User: The target is a bacterial phosphoribosyltransferase domain-containing protein: MNILQQELDEFRRTENGMVIQGANHTSRILNHKYRNKIIMSSYADLKQLTFEYDSIVCCGASGLMVVPQVAEILNKNIVVVRKHNDSGYSKFTVEGVASKKYIIVDDLICSGDTIQHILKSIKEESSQSVCCGVYCYMKDMCAYRKNDYMCKSDLGIDYL

The starting design is a 63-residue minibinder: SAIRIINVPYKKNGDPFVIRVTFRESVPVETLLAGIREYLEERGVSERDIEQALRIFLFLYRQ

The two are predicted to dock like this:
């Protein structure tokens, strides 16, 4: 019996109306079969883009666990934007050289703070670079559609 | 009553997390929202990120 089935059986035996458990999104992506599905679906979506770009910009652990493999298959450079005050091992906010045209790849968009941080950080490091859009790879967990969580005009970029 | 499971993504300080909400369909949605809010507040999630998580839950709940 798998762990989820055991948890369901335990829940059924109680009178509890609800239970909330951590199901950390990052731990799912650590499973190689799940991660490969995400990488391959992201590749399939991104290879259909009709505009030219040379680099993929990502931020944080969720970006770093997926983007390198997707970028490798697409023959794109990677740029990493560090989170605010991520001081442990690097003092640079932007690592790598953003191309004139780049896209952002992230797991999902909630408040848009991560995307705004990326846009600001890249503009400061490379004022000529233009973001051609943002792709969210967790499509089944986020209502990832045009303007579902943020107004497109508030960010000024396309959702891919 | 029937049991549902909804996985709700949320962010805390820009980092992604997921909670699995297991519940009986007989529970009023207002009670489910209150439980999720309390859970996230206890974990120091900002009001802005809590509100987004609640919107995502409602969207998935109504599917």
């Amino acid at each position: 019996m798998n762990i989820l089935q055991q948890e369901l059986d335990e829940f059924r035996r109680t009178e509890n109306g609800m239970v909330i458990q951590g199901a950390n999104h990052t731990s799912r992506i650590l499973n190689h079969k799940y991660r490969n599905k995400i990488i391959m679906s992201s590749y399939a979506d991104l290879k259909q883009l009709t505009f030219e770009y040379d680099s993929i910009v990502c931020c944080g652990a969720s970006g770093l666990m997926v983007v390198p493999q997707v970028a490798e298959i697409l023959n794109k450079n990677i740029v990493v934007v560090r989170k605010h005050n991520d001081s442990g091992y690097s003092k640079f906010t932007v690592e790598g050289v953003a191309s004139k045209k780049y896209i952002i790849v992230d797991d999902l968009i909630c408040s848009g703070d991560t995307i705004q941080h990326i846009l600001k950080s890249i503009k400061e490091e490379s004022s000529q670079s233009v973001c051609c859009g943002v792709y969210c790879y967790m499509k089944d967990m986020c209502a990832y559609r045009k303007n579902d969580y943020m107004c497109k005009s508030d960010l000024g970029i396309d959702y891919l | 009553s029937a049991i549902r499971i909804i996985n709700v993504p949320y962010k805390k300080n820009g980092d992604p997390f997921v909670i699995r909400v297991t519940f009986r369909e007989s529970v009023p949605v207002e009670t489910l929202l209150a439980g999720i809010r309390e859970y996230l507040e206890e974990r120091g999630v900002s009001e802005r990120d809590i509100e987004q998580a609640l919107r995502i839950f409602l969207f998935l709940y109504r599917q």

Where does it sit?

Reply: Its second strand pairs with the target strand running from Met18 to Gly22. Its first strand and two helices reach the target's first helix and neighbouring loops. All structures and outcomes here are model predictions, untested by experiment.

User: The first step makes Pro16Thr, Leu54Lys and Ile56Val in the binder. Pro16 touches target His25 and Asp107, Ile56 touches target Tyr149, and Leu54 has no steady partner. Tighter or looser?

Reply: Tighter, by prediction, so this becomes the running best. Thr16 grazes target His25 and Leu108, Val56 meets target Ala143, and Lys54 stays unengaged. These contacts don't explain the gain.

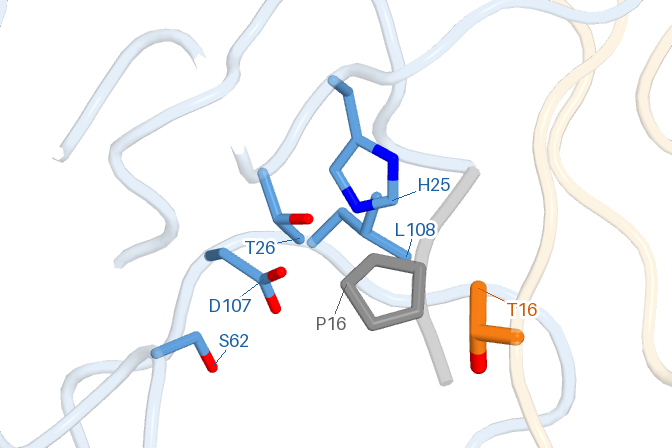
Pro16Thr near target His25, Asp107 and Leu108, with the old side chain gray, the new orange and target residues blue. Dashes in these pictures mark polar contacts in a single prediction; the text goes by what most predictions agree on, which may be fewer bonds.

User: Do Leu32Val and Tyr39Val gain or lose affinity? Leu32 rests on target Met18, while Tyr39 lies against target Ile20 and hydrogen-bonds to the Gly22 backbone.

Reply: They lose predicted affinity. No reliable placement emerges; the valines may be too short to cover the target strand.

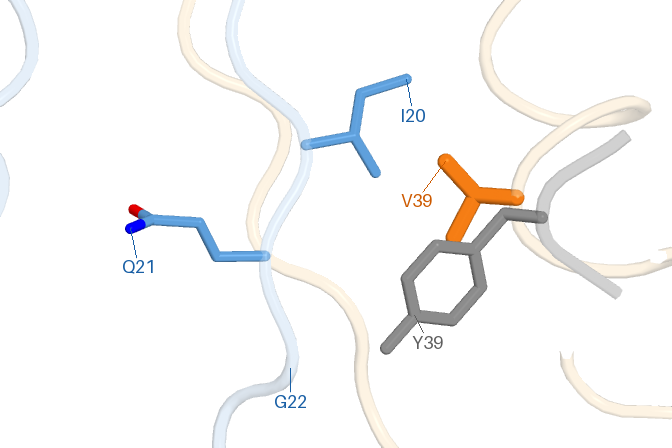
Tyr39Val beside target Ile20, Gln21 and Gly22.

User: Should Gly35Ala with Phe59Arg bind worse or better? Gly35 skims target Met18 and Ile20; Phe59 contacts target Ala143, Tyr144 and Asp148.

Reply: It should bind better, and both carry forward. Ala35 nestles against target Met18. Arg59 forms a salt bridge with target Asp148, hydrogen-bonds to the Ala143 backbone and touches Met150. Added packing and charge pairing could both contribute.

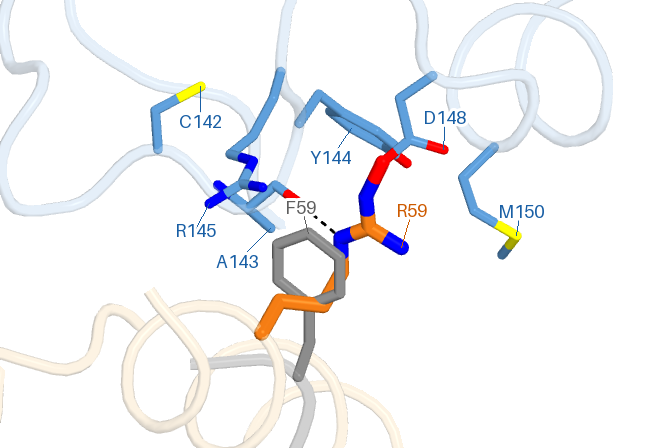
Phe59Arg among target Ala143, Tyr144, Asp148 and Met150.

User: What do Ile19Ala, Arg24Glu and Val27Ala do? Ile19 touches target Ile20 and Gln21, Val27 touches target Gly17, and Arg24 hydrogen-bonds to the target backbone at Arg12, Thr14, Asn16 and Gly17.

Reply: They impair predicted binding. Both alanines make only faint contact, and Glu24 keeps just the Gly17 bond, probably because a carboxylate cannot donate hydrogen bonds to backbone carbonyls.

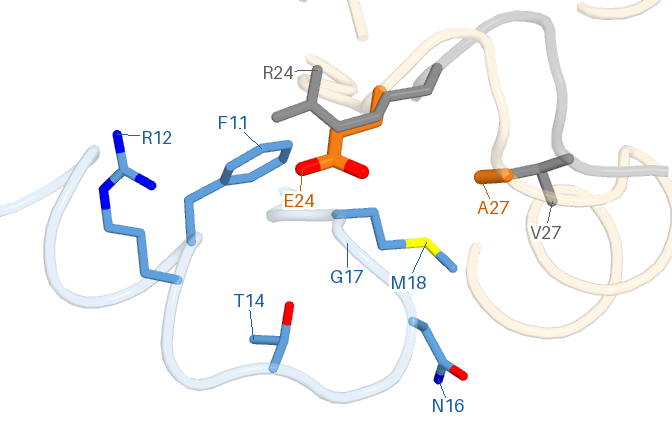
Arg24Glu and Val27Ala near target Phe11, Thr14, Asn16 and Gly17.

User: Would Tyr10Glu and Arg20Gln hurt or help? Tyr10 brushes target Cys110; Arg20 contacts target Leu4 and Gln21 and pairs with Glu7.

Reply: They're predicted to hurt badly, leaving the binder's position uncertain. Glutamine cannot form that salt bridge, though Glu10 may also matter.

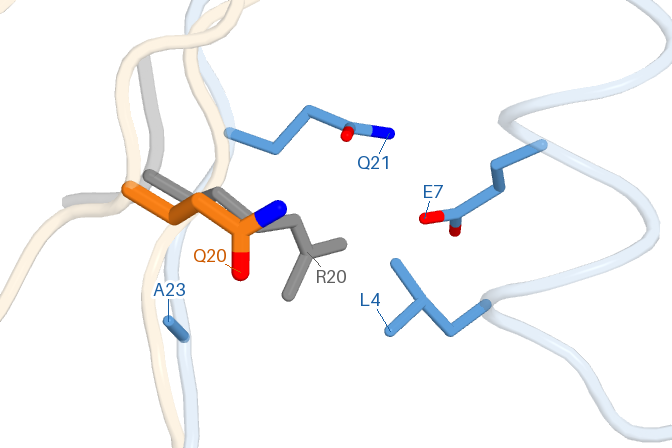
Arg20Gln, overlaid on the earlier pose, near target Leu4, Glu7 and Gln21.

User: Take Pro9Gln, Tyr39Arg and Gln63Tyr. The old residues touch target Leu108, Ile20 through Gly22, and Arg145, respectively. Tighter or looser?

Reply: Much looser, the model says, with no dependable pose. Losing the ring over target Ile20 is one possible cause among three.

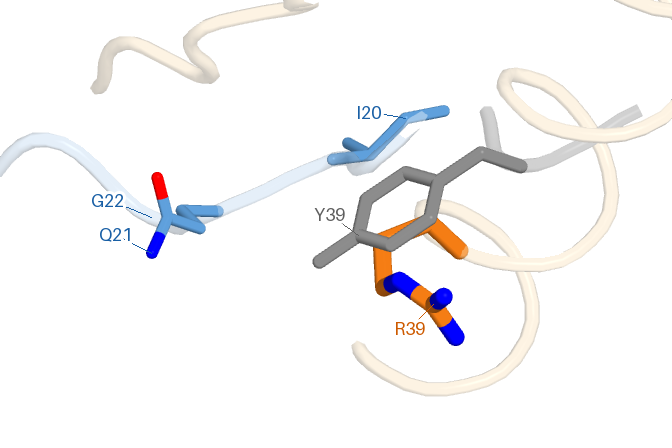
Tyr39Arg beside target Ile20, Gln21 and Gly22.

User: How does affinity move with Thr31Phe and Arg59Gln? Thr31 grazes target Met18, and Arg59 holds target Ala143, Asp148 and Met150.

Reply: Predicted affinity drops. Phe31 adds no real packing, and neutral Gln59 only skirts target Asp148, which points to the lost salt bridge and backbone bond.

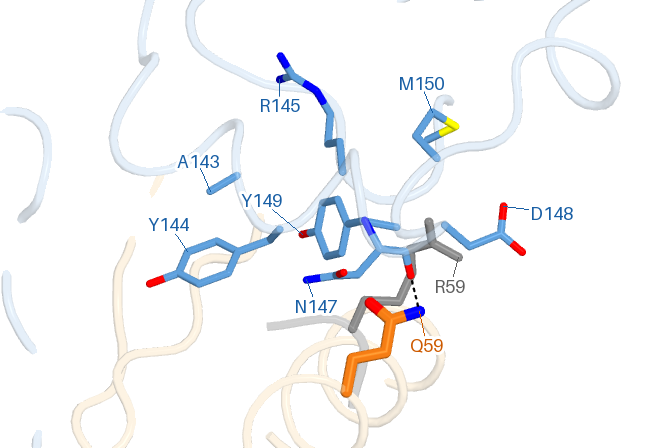
Arg59Gln near target Ala143, Asp148 and Met150.

User: Should Val18Pro with Arg24Tyr bind worse or better? Val18 touches target Ala23, His25 and Met141; Arg24 bonds to the loop after target Phe11.

Reply: It should bind far worse. Pro18 keeps only target Ala23. Tyr24 retains target Phe11 and Gly17 but drops the other loop bonds, so both substitutions plausibly contribute.

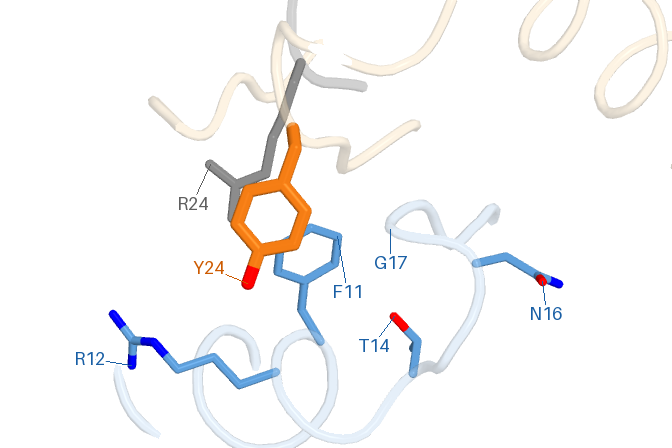
Arg24Tyr near target Phe11, Thr14, Asn16 and Gly17.

User: Phe23 lies on target Met18, and Ile36 on target Ile20. What do Phe23Leu and Ile36Val do?

Reply: They sharply impair modelled binding. Leu23 still reaches target Met18, but Val36 scarcely meets target Ile20, and binder Arg20 loses its salt bridge. Smaller side chains may support the paired strands less well.

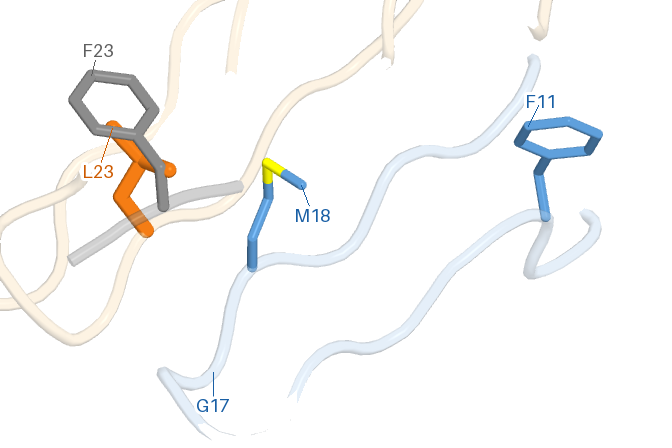
Phe23Leu near target Phe11, Gly17 and Met18.

User: Would Thr22Ile and Leu60Ala hurt or help? Thr22 contacts target Phe11 and Val19; Leu60 contacts target Met141.

Reply: Likely no real effect, so the running best stands. Ile22 adds target Leu8 while Ala60 loses contact, perhaps an even trade.

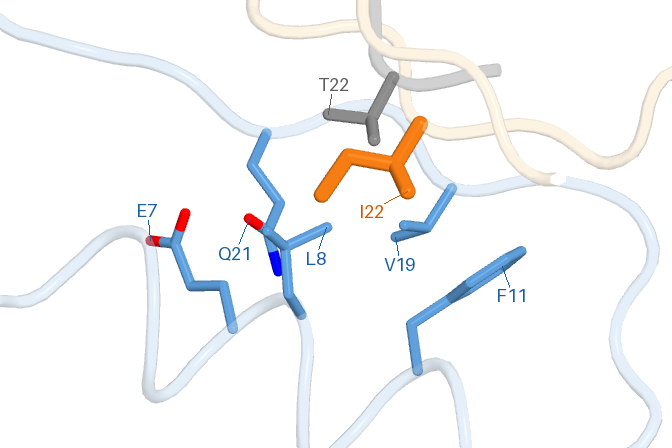
Thr22Ile among target Leu8, Phe11 and Val19.

User: Phe23 and Leu32 both rest on target Met18. Is Phe23Tyr with Leu32Ile tighter or looser?

Reply: Much tighter in the prediction, making a new running best. Both still touch target Met18. Elsewhere, binder Asn7 bonds to the target Asp140 backbone, and binder Pro9 meets target Cys142 and Ala143. The binder may seat better, but neither substitution can be credited alone.

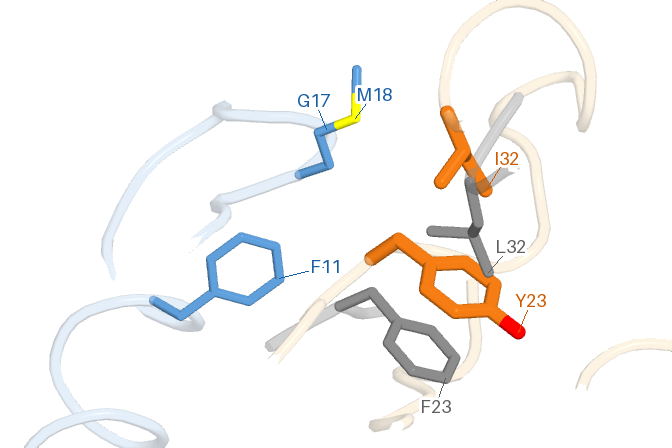
Phe23Tyr and Leu32Ile near target Phe11, Gly17 and Met18.

User: Do Thr16Ile and Tyr39Phe gain or lose affinity? Thr16 brushes target His25, Leu108 and Cys110; Tyr39 covers target Ile20 and Gln21 and bonds to Gly22.

Reply: They lose much predicted affinity. Ile16 leans on target Cys110. Phe39 keeps the packing but not the bond, suggesting the hydroxyl matters, though Ile16 could share responsibility.

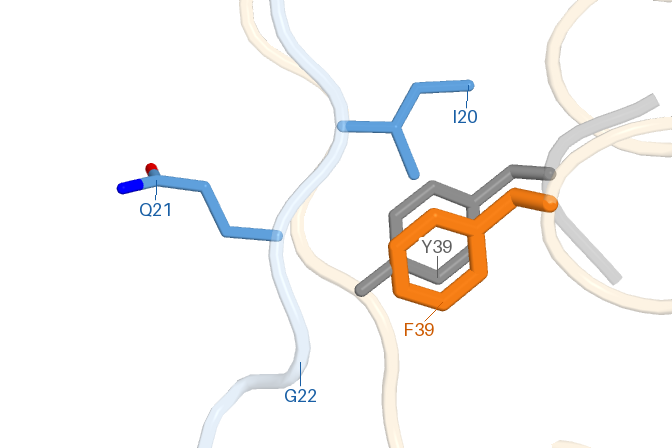
Tyr39Phe beside target Ile20, Gln21 and Gly22.

User: Should Tyr23Lys, Arg24Asp and Arg59Ala bind worse or better? The old residues engage target Met18, the loop after Phe11, and Ala143 and Asp148, respectively.

Reply: Far worse is expected. Lys23 still touches target Met18, but Asp24 loses most loop bonds and Ala59 merely contacts target Ala143. Removing both arginines' polar interactions is probably costly.

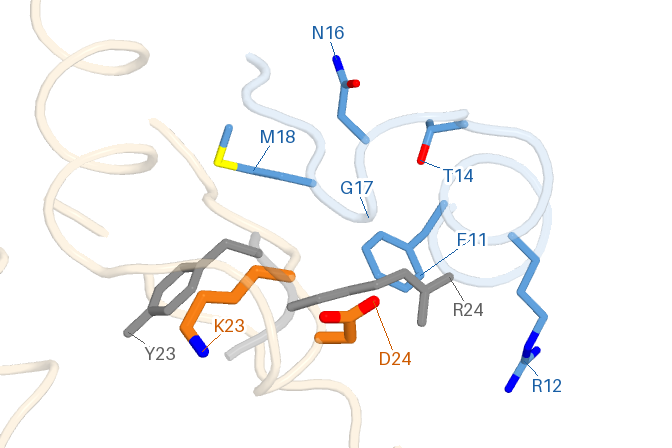
Arg24Asp and Tyr23Lys near target Phe11, Asn16 and Met18.

User: What do Ile3Met and Gln63Arg do? Ile3 sits against target Phe11 and Arg12; Gln63 hydrogen-bonds to target Asp148.

Reply: They greatly impair predicted binding. Met3 leaves the helix and grazes target Gly17, while Arg63 approaches target Arg145. Lost packing and charge repulsion are both plausible causes.

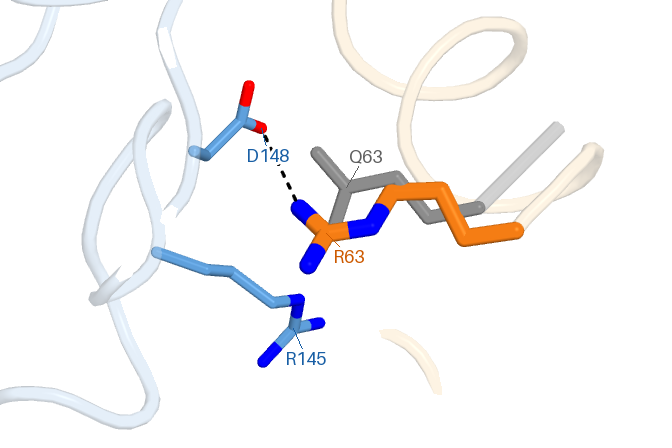
Gln63Arg near target Arg145 and Asp148.

User: Would Arg20His, Tyr23Phe and Arg24Tyr hurt or help? The old residues engage target Glu7, Met18 and the loop after Phe11, respectively.

Reply: They're predicted to hurt considerably, and the binder shifts. His20 replaces the salt bridge with a hydrogen bond, Phe23 stays on target Met18, and Tyr24 again misses most loop bonds. The arginine losses seem the likeliest explanation.

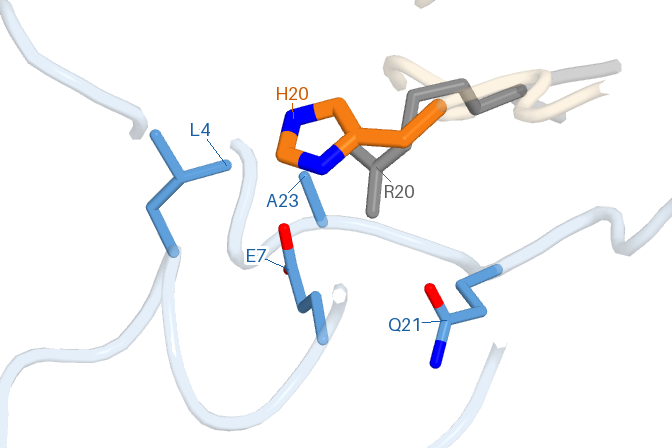
Arg20His near target Leu4, Glu7 and Gln21.

User: Is Ile3Tyr with Val18Phe tighter or looser? Ile3 touches target Phe11 and Arg12; Val18 touches target Ala23, His25 and Met141.

Reply: Much looser, as modelled, with the binder displaced. Tyr3 finds no steady partner, and Phe18 packs only against target Met141, keeping its backbone bond to Ala23. The rings may be too bulky.

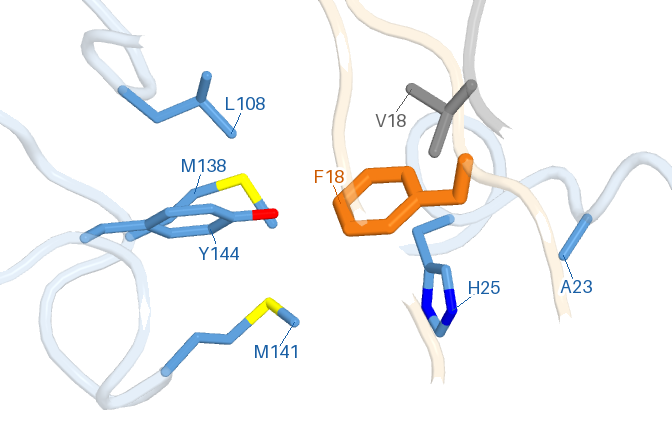
Val18Phe among target Ala23, His25 and Met141.

User: Arg20 pairs with target Glu7, and Arg59 with target Asp148. Do Arg20Ile and Arg59Lys gain or lose affinity?

Reply: Predicted affinity falls steeply. Ile20 keeps target Leu4 and Gln21, while Lys59 only brushes target Lys146. Both salt bridges vanish, so positive charge alone may not suffice at binder position 59.

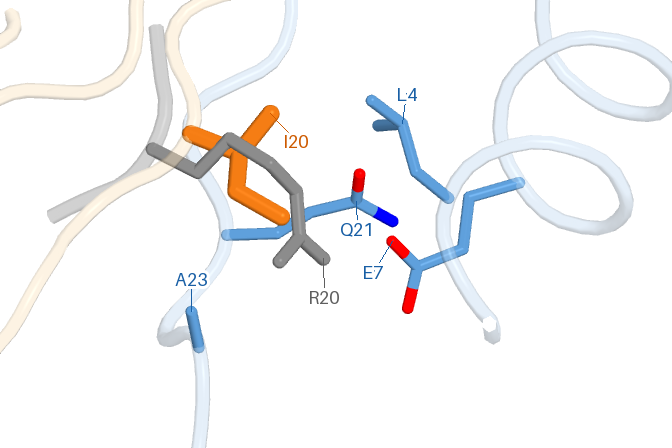
Arg20Ile near target Leu4, Glu7 and Gln21.

User: Which design comes out best?

Reply: The one carrying Pro16Thr, Phe23Tyr, Leu32Ile, Gly35Ala, Leu54Lys, Ile56Val and Phe59Arg, predicted to bind far better than the start: SAIRIINVPYKKNGDTFVIRVTYRESVPVETILAAIREYLEERGVSERDIEQAKRVFLRLYRQ

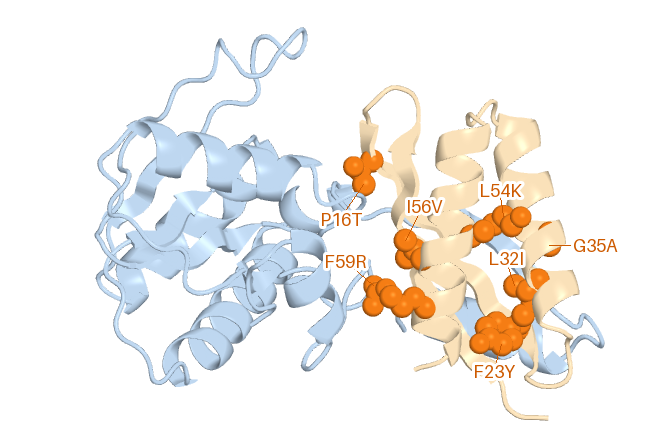
The final complex, target pale blue and binder pale orange, with changed side chains as orange spheres.

User: What does this target want from a binder?

Reply: The predictions favor a binder strand, positions 18 to 24, paired with the target's strand. Around it, they favor Tyr23, Ile32 and Ala35 covering target Met18, Ile36 on target Ile20, and Tyr39 with its hydroxyl available to target Gly22. Compact, branched Ile3 and Val18 suit target Phe11 and Ala23, respectively.

They also favor three binder arginines: Arg20 for target Glu7, Arg24 for the loop backbone after target Phe11, and Arg59 for target Asp148 and Ala143.

They disfavor replacing those arginines, shrinking the side chains over the target strand, rings at binder positions 3 and 18, and positive charge beside target Arg145. Since substitutions come in groups, each single-position preference remains an inference.